Scientist: How can a small protein grip a site that combines an acidic stretch of strand and loop with a hydrophobic patch? The target is a HIRAN domain-containing protein from Curtobacterium, and the binder is a 64-residue minibinder.

Target: MHDQALWFEEETTGQLVNVANGKLRSLGLWTGQLRGTEYLALIIKHADLSPGAALSLVREPDNEADPYAVCVHADAGPVGYVNKRMARPLAKELDAGVSLRAVSLGGRRWMAADPDVVAWLLGRRT

Starting binder: SLTMKEKIRRVKNRLMKKYGLKENVYILMIKDKDGKIKAITIDKKKYSKEFTKELYDEVDKLLN

This is the structural model for those sequences.
């Protein structure tokens, strides 16, 4: 719950921005909390959801509840869904072939961005 | 002495001139809880792959 660990600052204004801001998404930065987790508890219990753990964004165009559904997978399997408001624009980016790397921020928190940005955040671009 | 933000801005401005960009390139800087800049992002859809790669390579040198 605590320690977002990351703050976003606009270069020109120096203003901190809300992580869920639509501007962040226009810059290719996605973040939220996993939704629809109630039927996935056993998978989540055994998943690696530590900060920095690899995740996959998996489109479910055949999902009867929402054709824009984006499921989040850990190595152990599905661990939740992207919230509905974010799922539609994210699904469009994924269907267009935009390259995104997803990682856990700990617990039910996730983010996705350009692989280079994620690499910097993980401290692996040096 | 230049701040990290100013170093990044100078790289951006130099590359804007090199690529003939007239409008400012909007950069979002991503900081940790201590205020250290860990990464940047831009709207990759607005710029050439060459500009983006060169900017990221130069910023990588600064963040190193």
């Amino acid at each position: 719950m605590h320690d977002q660990a990351l703050w976003f600052e606009e270069e020109t204004t120096g203003q901190l921005v809300n992580v869920a801001n639509g501007k962040l998404r226009s810059l290719g930065l996605w973040t939220g909390q996993l939704r629809g987790t109630e039927y996935l508890a056993l998978i989540i219990k055994h998943a690696d959801l530590s900060p920095g753990a690899a995740l996959s964004l998996v489109r479910e165009p055949d999902n009867e509840a929402d054709p824009y559904a984006v499921c989040v997978h850990a190595d152990a399997g599905p661990v939740g869904y992207v919230n509905k408001r974010m799922a539609r624009p994210l699904a469009k980016e994924l269907d267009a072939g935009v390259s995104l790397r997803a990682v856990s921020l700990g617990g039910r928190r996730w983010m996705a961005a350009d692989p280079d940005v994620v690499a910097w955040l993980l401290g692996r671009r040096t | 002495s230049l701040t990290m933000k100013e170093k990044i801005r100078r790289v951006k401005n130099r590359l804007m001139k090199k690529y003939g960009l007239k409008e400012n390139v909007y950069i979002l800087m991503i900081k940790d809880k201590d205020g250290k800049i860990k990464a940047i992002t831009i709207d990759k859809k607005k710029y050439s792959k060459e500009f983006t790669k060169e900017l990221y390579d130069e910023v990588d040198k600064l963040l190193n």

Colleague: It has backbone hydrogen bonds, charges and shape to satisfy together. Every structure and effect on binding here comes from computation, not experiment. Each design is compared with the baseline, the best one so far.

Scientist: The binder's loop residue Tyr26 hydrogen-bonds to target Glu10 and lies against Lys23 and Leu27. True or false: Tyr26→Pro would cost some binding.

Colleague: False; it is predicted to gain binding, and becomes the baseline. Proline only grazes target Glu10, while binder Met29 gains contact with target Glu9. The contacts hardly explain the gain; perhaps proline stiffens the loop leading into the binder's first strand.

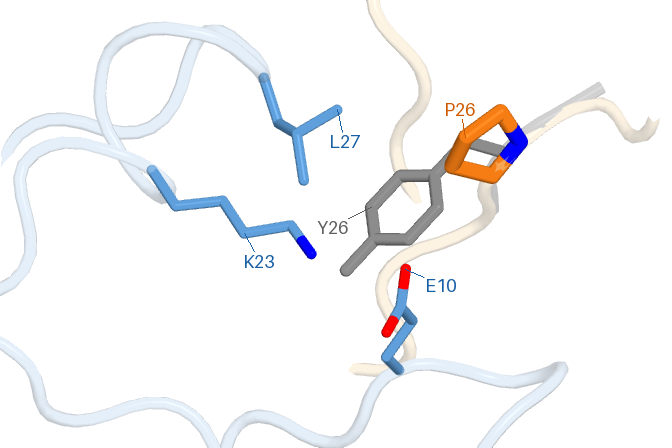
Tyr26→Pro, with the old side chain gray, the new one orange, and target Glu10, Lys23 and Leu27 blue. Throughout, dashed lines are the polar contacts of just the one model drawn; the discussion ignores those that don't recur across predictions.

Scientist: Arg9, in the binder's first helix, forms a salt bridge with target Glu11 and hydrogen-bonds to its backbone. Does Arg9→Lys do anything to binding at all?

Colleague: Yes, it weakens predicted binding, so Arg9 stays. Lysine still touches Glu11 but makes neither bond, and binder Asn24 loses its hydrogen bond to target Thr12. Arginine's reach and branched tip probably matter beyond its charge.

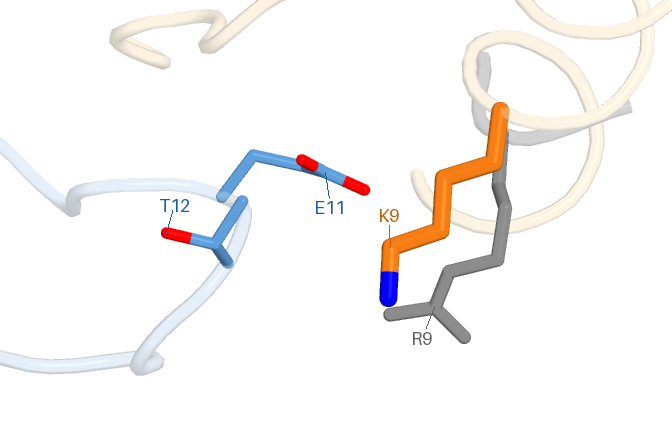
Arg9→Lys beside target Glu11 and Thr12.

Scientist: Lys31, in the binder's first strand, pairs backbones with target Trp7 and forms a salt bridge with Glu9. What is the expected outcome of Lys31→Met?

Colleague: Probably greatly diminished binding, and Lys31 stays. No reliable complex emerges, so the new contacts are unknown. Methionine is similarly long but uncharged, which suggests that the attraction to target Glu9 matters.

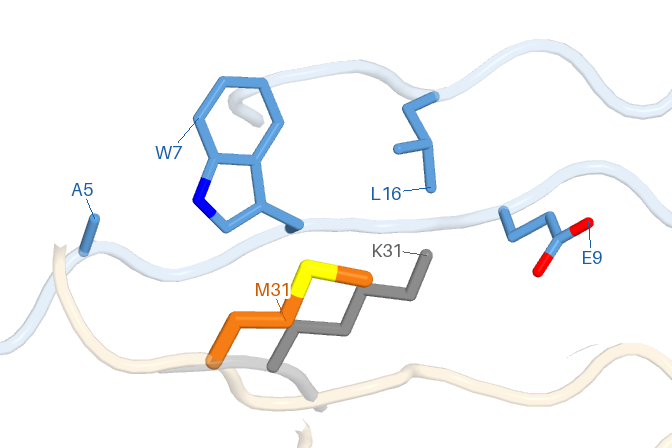
Lys31→Met with target Ala5, Trp7, Glu9 and Leu16.

Scientist: In the binder's loops, Asn24 hydrogen-bonds to target Thr12, and Lys33 rests against target Asp3. Up, down, or flat: binding after Asn24→Gln with Lys33→Phe?

Colleague: Far down in the prediction, so neither is kept. Glutamine scarcely meets target Thr12, and phenylalanine sits against target Gln4. Losing a hydrogen bond or a positive charge near aspartate could each hurt; this design cannot separate them.

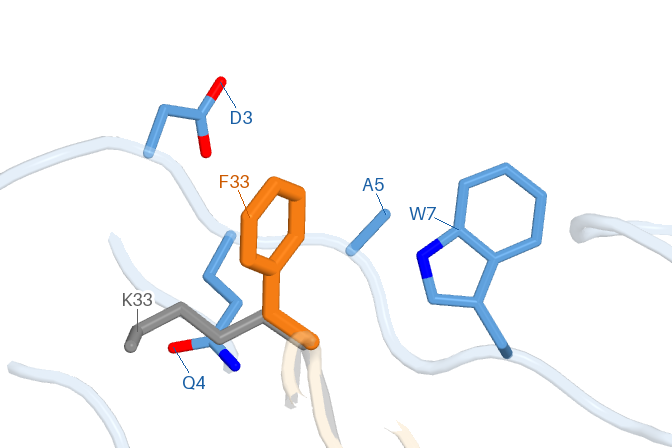
Lys33→Phe near target Asp3, Gln4, Ala5 and Trp7.

Scientist: The binder's first-helix Lys12 forms a salt bridge with target Glu11, while its loop residue Asp43 brushes target Ser26 and Leu27. True or false: Lys12→Tyr with Asp43→Tyr would cost binding.

Colleague: True, much of the modelled binding is lost, and the baseline stands. The binder's placement becomes uncertain. Tyrosine cannot replace the salt bridge, and a ring might crowd the loop, but neither mutation can be singled out.

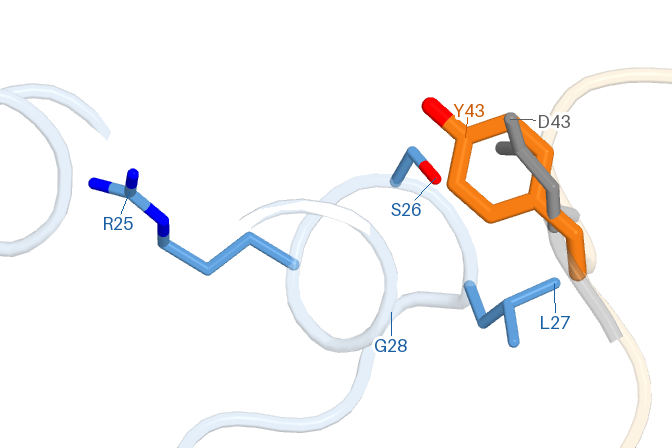
Asp43→Tyr beside target Arg25, Ser26, Leu27 and Gly28.

Scientist: Ile30, on the binder's first strand, nestles among target Leu6, Phe8, Leu29 and Leu121. Does Ile30→Met affect binding at all?

Colleague: Yes, it sharply weakens computed binding, so Ile30 remains. There is no dependable structure to inspect. Both residues are hydrophobic, so shape is the likely issue: branched isoleucine favors a strand and may fit this patch better than flexible methionine.

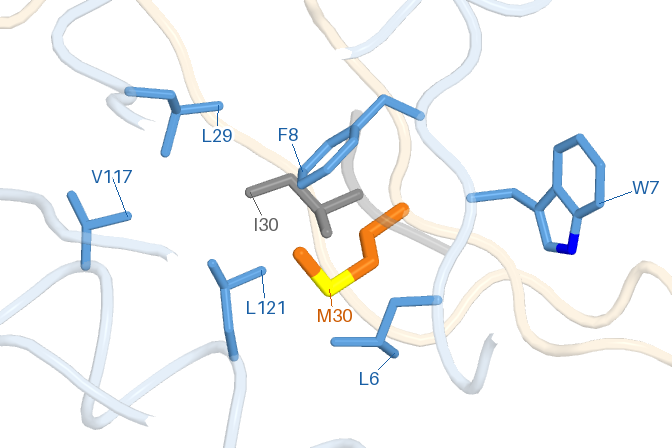
Ile30→Met among target Leu6, Phe8, Leu29 and Leu121.

Scientist: The binder's loop residue Ile27 leans on target Glu11, and their backbones hydrogen-bond. What should we expect from Ile27→Gln?

Colleague: Probably much poorer binding, so Ile27 stays. Glutamine keeps those contacts, but binder Arg9 and Asn24 lose their hydrogen bonds to the target, and binder Met29 loses its packing against target Glu9. Isoleucine may hold the loop in a shape that positions these neighbors.

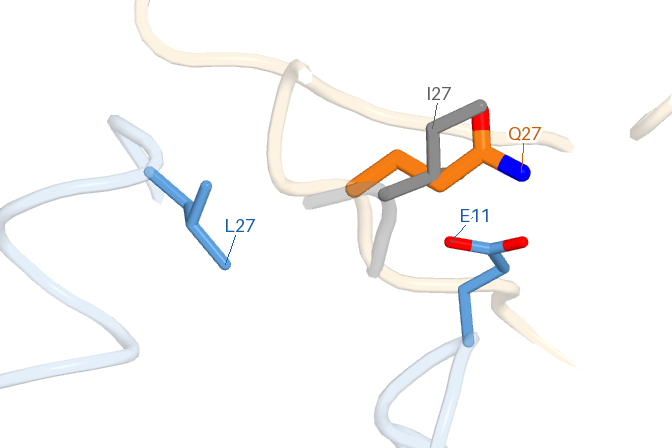
Ile27→Gln with target Glu11 and Leu27.

Scientist: Lys5, in the binder's first helix, forms a salt bridge with target Glu9 and touches Glu11. Lys53, in its second helix, has no consistent partner. Is binding up, down, or flat after Lys5→Arg with Lys53→Tyr?

Colleague: Up, by prediction, and both join the baseline. Arginine hydrogen-bonds to the backbone of target Glu11 and Thr12 and lies against Gly14. Tyrosine hydrogen-bonds to target Asp116 and replaces binder Tyr56 against it. New packing also appears at target Trp7, Leu29 and Val117. Anchoring both helices may seat the binder better, though either mutation could supply the gain.

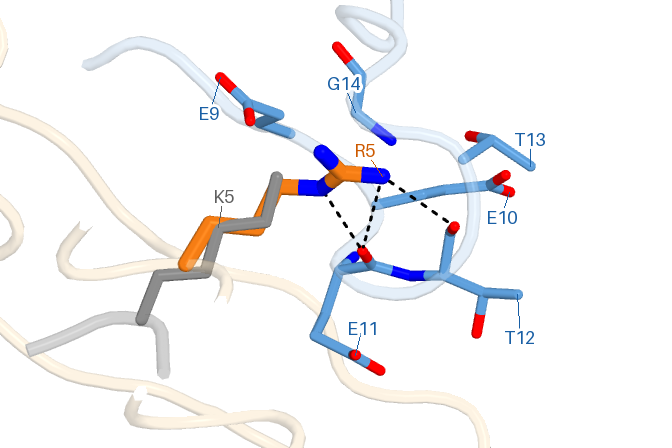
Lys5→Arg alongside target Glu9 through Gly14.

Scientist: The binder's loop residue Ile42 skims target Leu27, and its second-helix Tyr56 rests on target Val117 and Trp120. True or false: Ile42→Trp with Tyr56→Trp would cost binding.

Colleague: True, the predicted loss is large, and neither is kept. No convincing arrangement is found. The bulkier rings may not fit, but which one matters is unresolved.

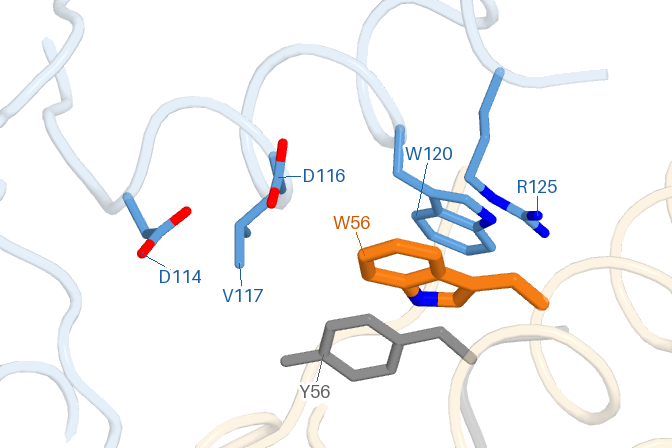
Tyr56→Trp near target Asp116, Val117, Trp120 and Arg125.

Scientist: Binder Lys31 now also lies against target Trp7, keeping its salt bridge to Glu9. The binder's second-helix Asp57 pairs with target Arg125. Does Lys31→Ser with Asp57→Asn do anything to binding?

Colleague: Yes, it greatly weakens it in the model, leaving the baseline unchanged. The complex is too uncertain to read. Each mutation removes a salt-bridging charge; the methionine result makes Lys31 a suspect without clearing Asp57.

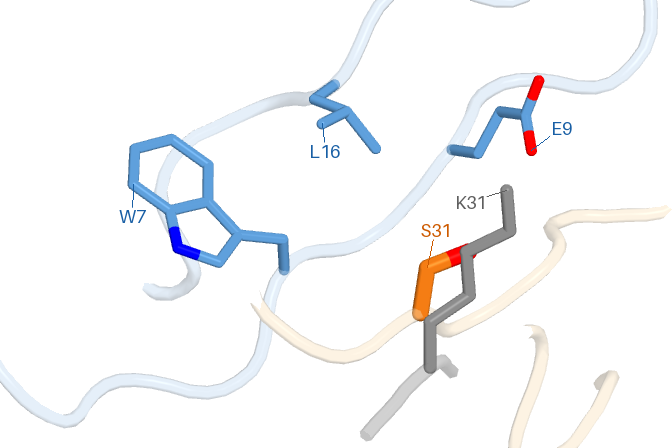
Lys31→Ser with target Trp7, Glu9 and Leu16.

Scientist: Binder Ile30 sits in the patch around target Phe8, and binder Tyr56 covers target Val117 and Trp120. What is the expected outcome of Ile30→Ala with Tyr56→Ile?

Colleague: Probably far weaker binding, so both are dropped. The binder finds no clear position. Smaller side chains plausibly leave hydrophobic surface uncovered, though their separate effects are unknown.

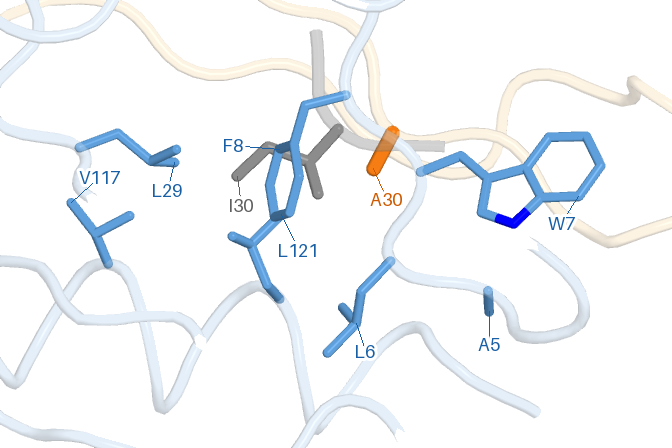
Ile30→Ala among target Leu6, Phe8, Leu29 and Leu121.

Scientist: In this baseline, binder Pro26 lightly touches target Leu27, and binder Tyr56 still meets target Val117 and Trp120. Up, down, or flat after Pro26→Glu with Tyr56→Trp?

Colleague: Predicted binding is far down, and the baseline holds. Glutamate forms a salt bridge with target Lys23 but approaches negatively charged Glu10. Tryptophan keeps tyrosine's contacts and adds target Arg125. Repulsion or a looser loop could hurt, as could tryptophan, which appears in both this design and the unfavorable Ile42→Trp one.

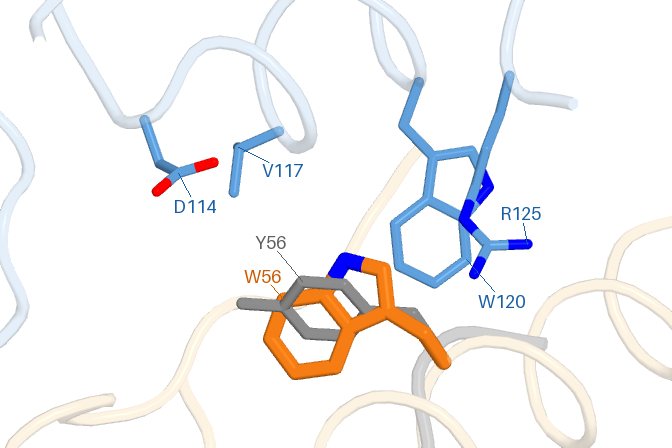
Tyr56→Trp with target Asp114, Val117, Trp120 and Arg125.

Scientist: Binder Arg5 holds the backbone of target Glu11 and Thr12, while binder Asp43 grazes target Ser26 and Leu27. True or false: Arg5→Gln with Asp43→Glu would cost binding.

Colleague: True, computed binding falls, and neither is retained. Glutamine keeps the hydrogen bond to target Glu11 but loses Thr12 and Gly14; glutamate settles against target Ser26. Shorter reach and lost charge at binder position 5 may explain it, though the other mutation may contribute.

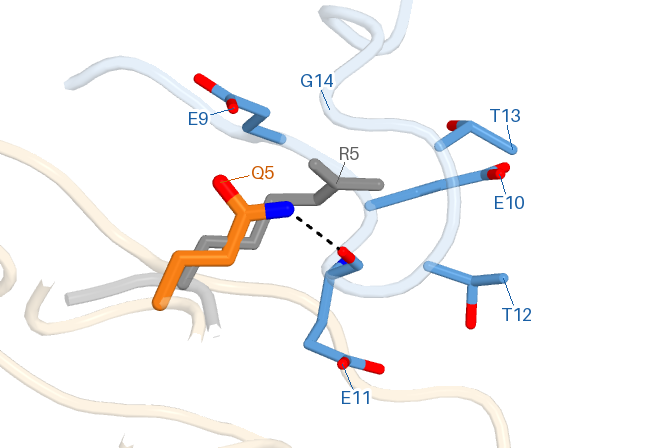
Arg5→Gln alongside target Glu9 through Gly14.

Scientist: Met29, on the binder's first strand, pairs backbones with target Glu9 and lies across Glu9 and Glu11. Does Met29→Arg change binding at all?

Colleague: Yes, it is predicted to weaken it greatly, so Met29 stays. Arginine keeps those contacts and adds a salt bridge to target Glu9, and binder Lys33 gains a backbone bond to target Ala5. However, binder Arg5 loses its hold on target Glu11, Thr12 and Gly14. The arginines may compete, so an attractive new charge can displace a more useful interaction.

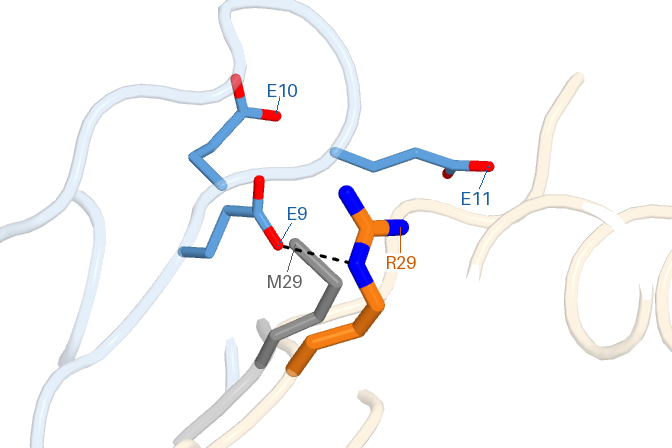
Met29→Arg beside target Glu9, Glu10 and Glu11.

Scientist: On that strand, binder Leu28 contacts target Phe8, Val17, Leu24, Leu27 and Leu29, while binder Met29 spans target Glu9 and Glu11. What is expected from Leu28→Tyr with Met29→Leu?

Colleague: Probably greatly reduced binding, and neither is adopted. No trustworthy complex results. Tyrosine may be too large and polar for the pocket, or leucine may lie poorly across the glutamates.

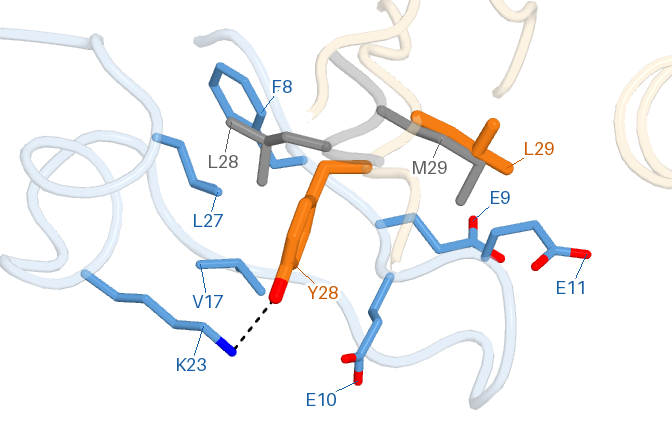
Leu28→Tyr and Met29→Leu with target Phe8, Glu9, Glu11, Val17 and Leu27.

Scientist: Binder Arg5 reaches target Glu11, Thr12 and Gly14. Ala39, on the binder's second strand, tucks against target Trp120 and Leu121. Up, down, or flat after Arg5→Lys with Ala39→Gly?

Colleague: Steeply down in the model, so the baseline stays. The bound geometry is unresolved. Earlier baselines accommodate lysine here, which casts suspicion on glycine: it removes a methyl group and may loosen the strand. Its effect is not isolated, however.

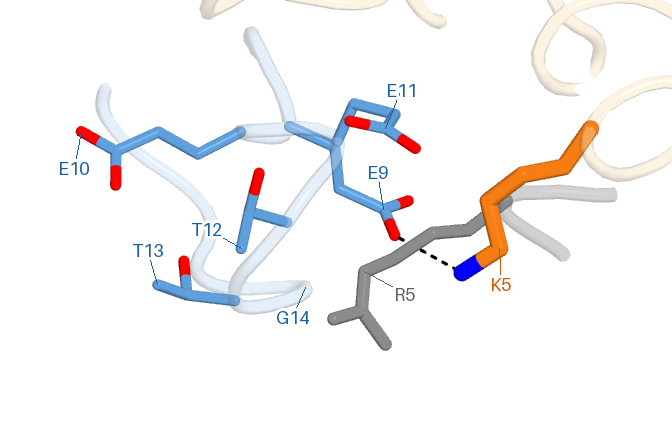
Arg5→Lys alongside target Glu9 through Gly14.

Scientist: Which design comes out best overall?

Colleague: The one carrying Tyr26→Pro, Lys5→Arg and Lys53→Tyr. Its predicted binding is far better than the starting binder's, and its interface is confidently modelled.

Final binder: SLTMREKIRRVKNRLMKKYGLKENVPILMIKDKDGKIKAITIDKKKYSKEFTYELYDEVDKLLN

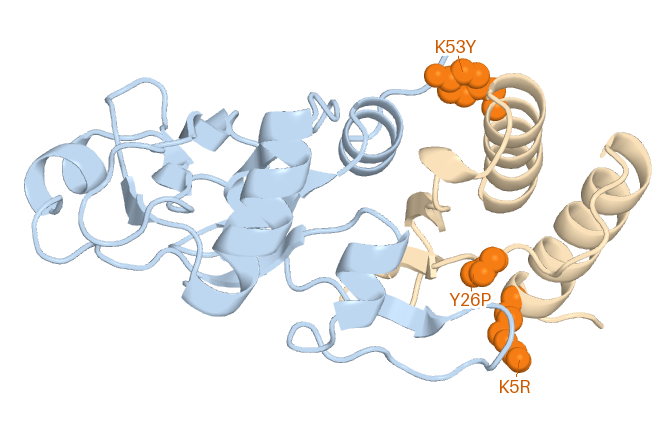
The whole final complex, with the target pale blue, the binder pale orange, and side chains that differ from the start as orange spheres.

Scientist: So what does this target want from a binder?

Colleague: The predictions favor binder residues 27 to 31 pairing with the backbone of target Trp7 through Glu11. On the binder, that means closely fitting aliphatic Leu28 and Ile30 toward the hydrophobic patch, uncharged Ile27 and Met29 along the glutamates, and proline at 26 leading in. Positive binder residues Arg5, Arg9, Lys12 and Lys31 surround the acidic stretch, with the clearest evidence for Arg9 and Lys31.

Around target Trp120, the favored design places binder Ala39 and Tyr56, with binder Tyr53 hydrogen-bonding to target Asp116, although support for these comes only from paired mutations. The predictions argue against neutralizing binder position 31, adding positive charge at 29, or making 27 polar, and less directly against resizing the packed side chains. They also favor caution with similar-looking replacements, such as lysine at 9 or methionine at 30.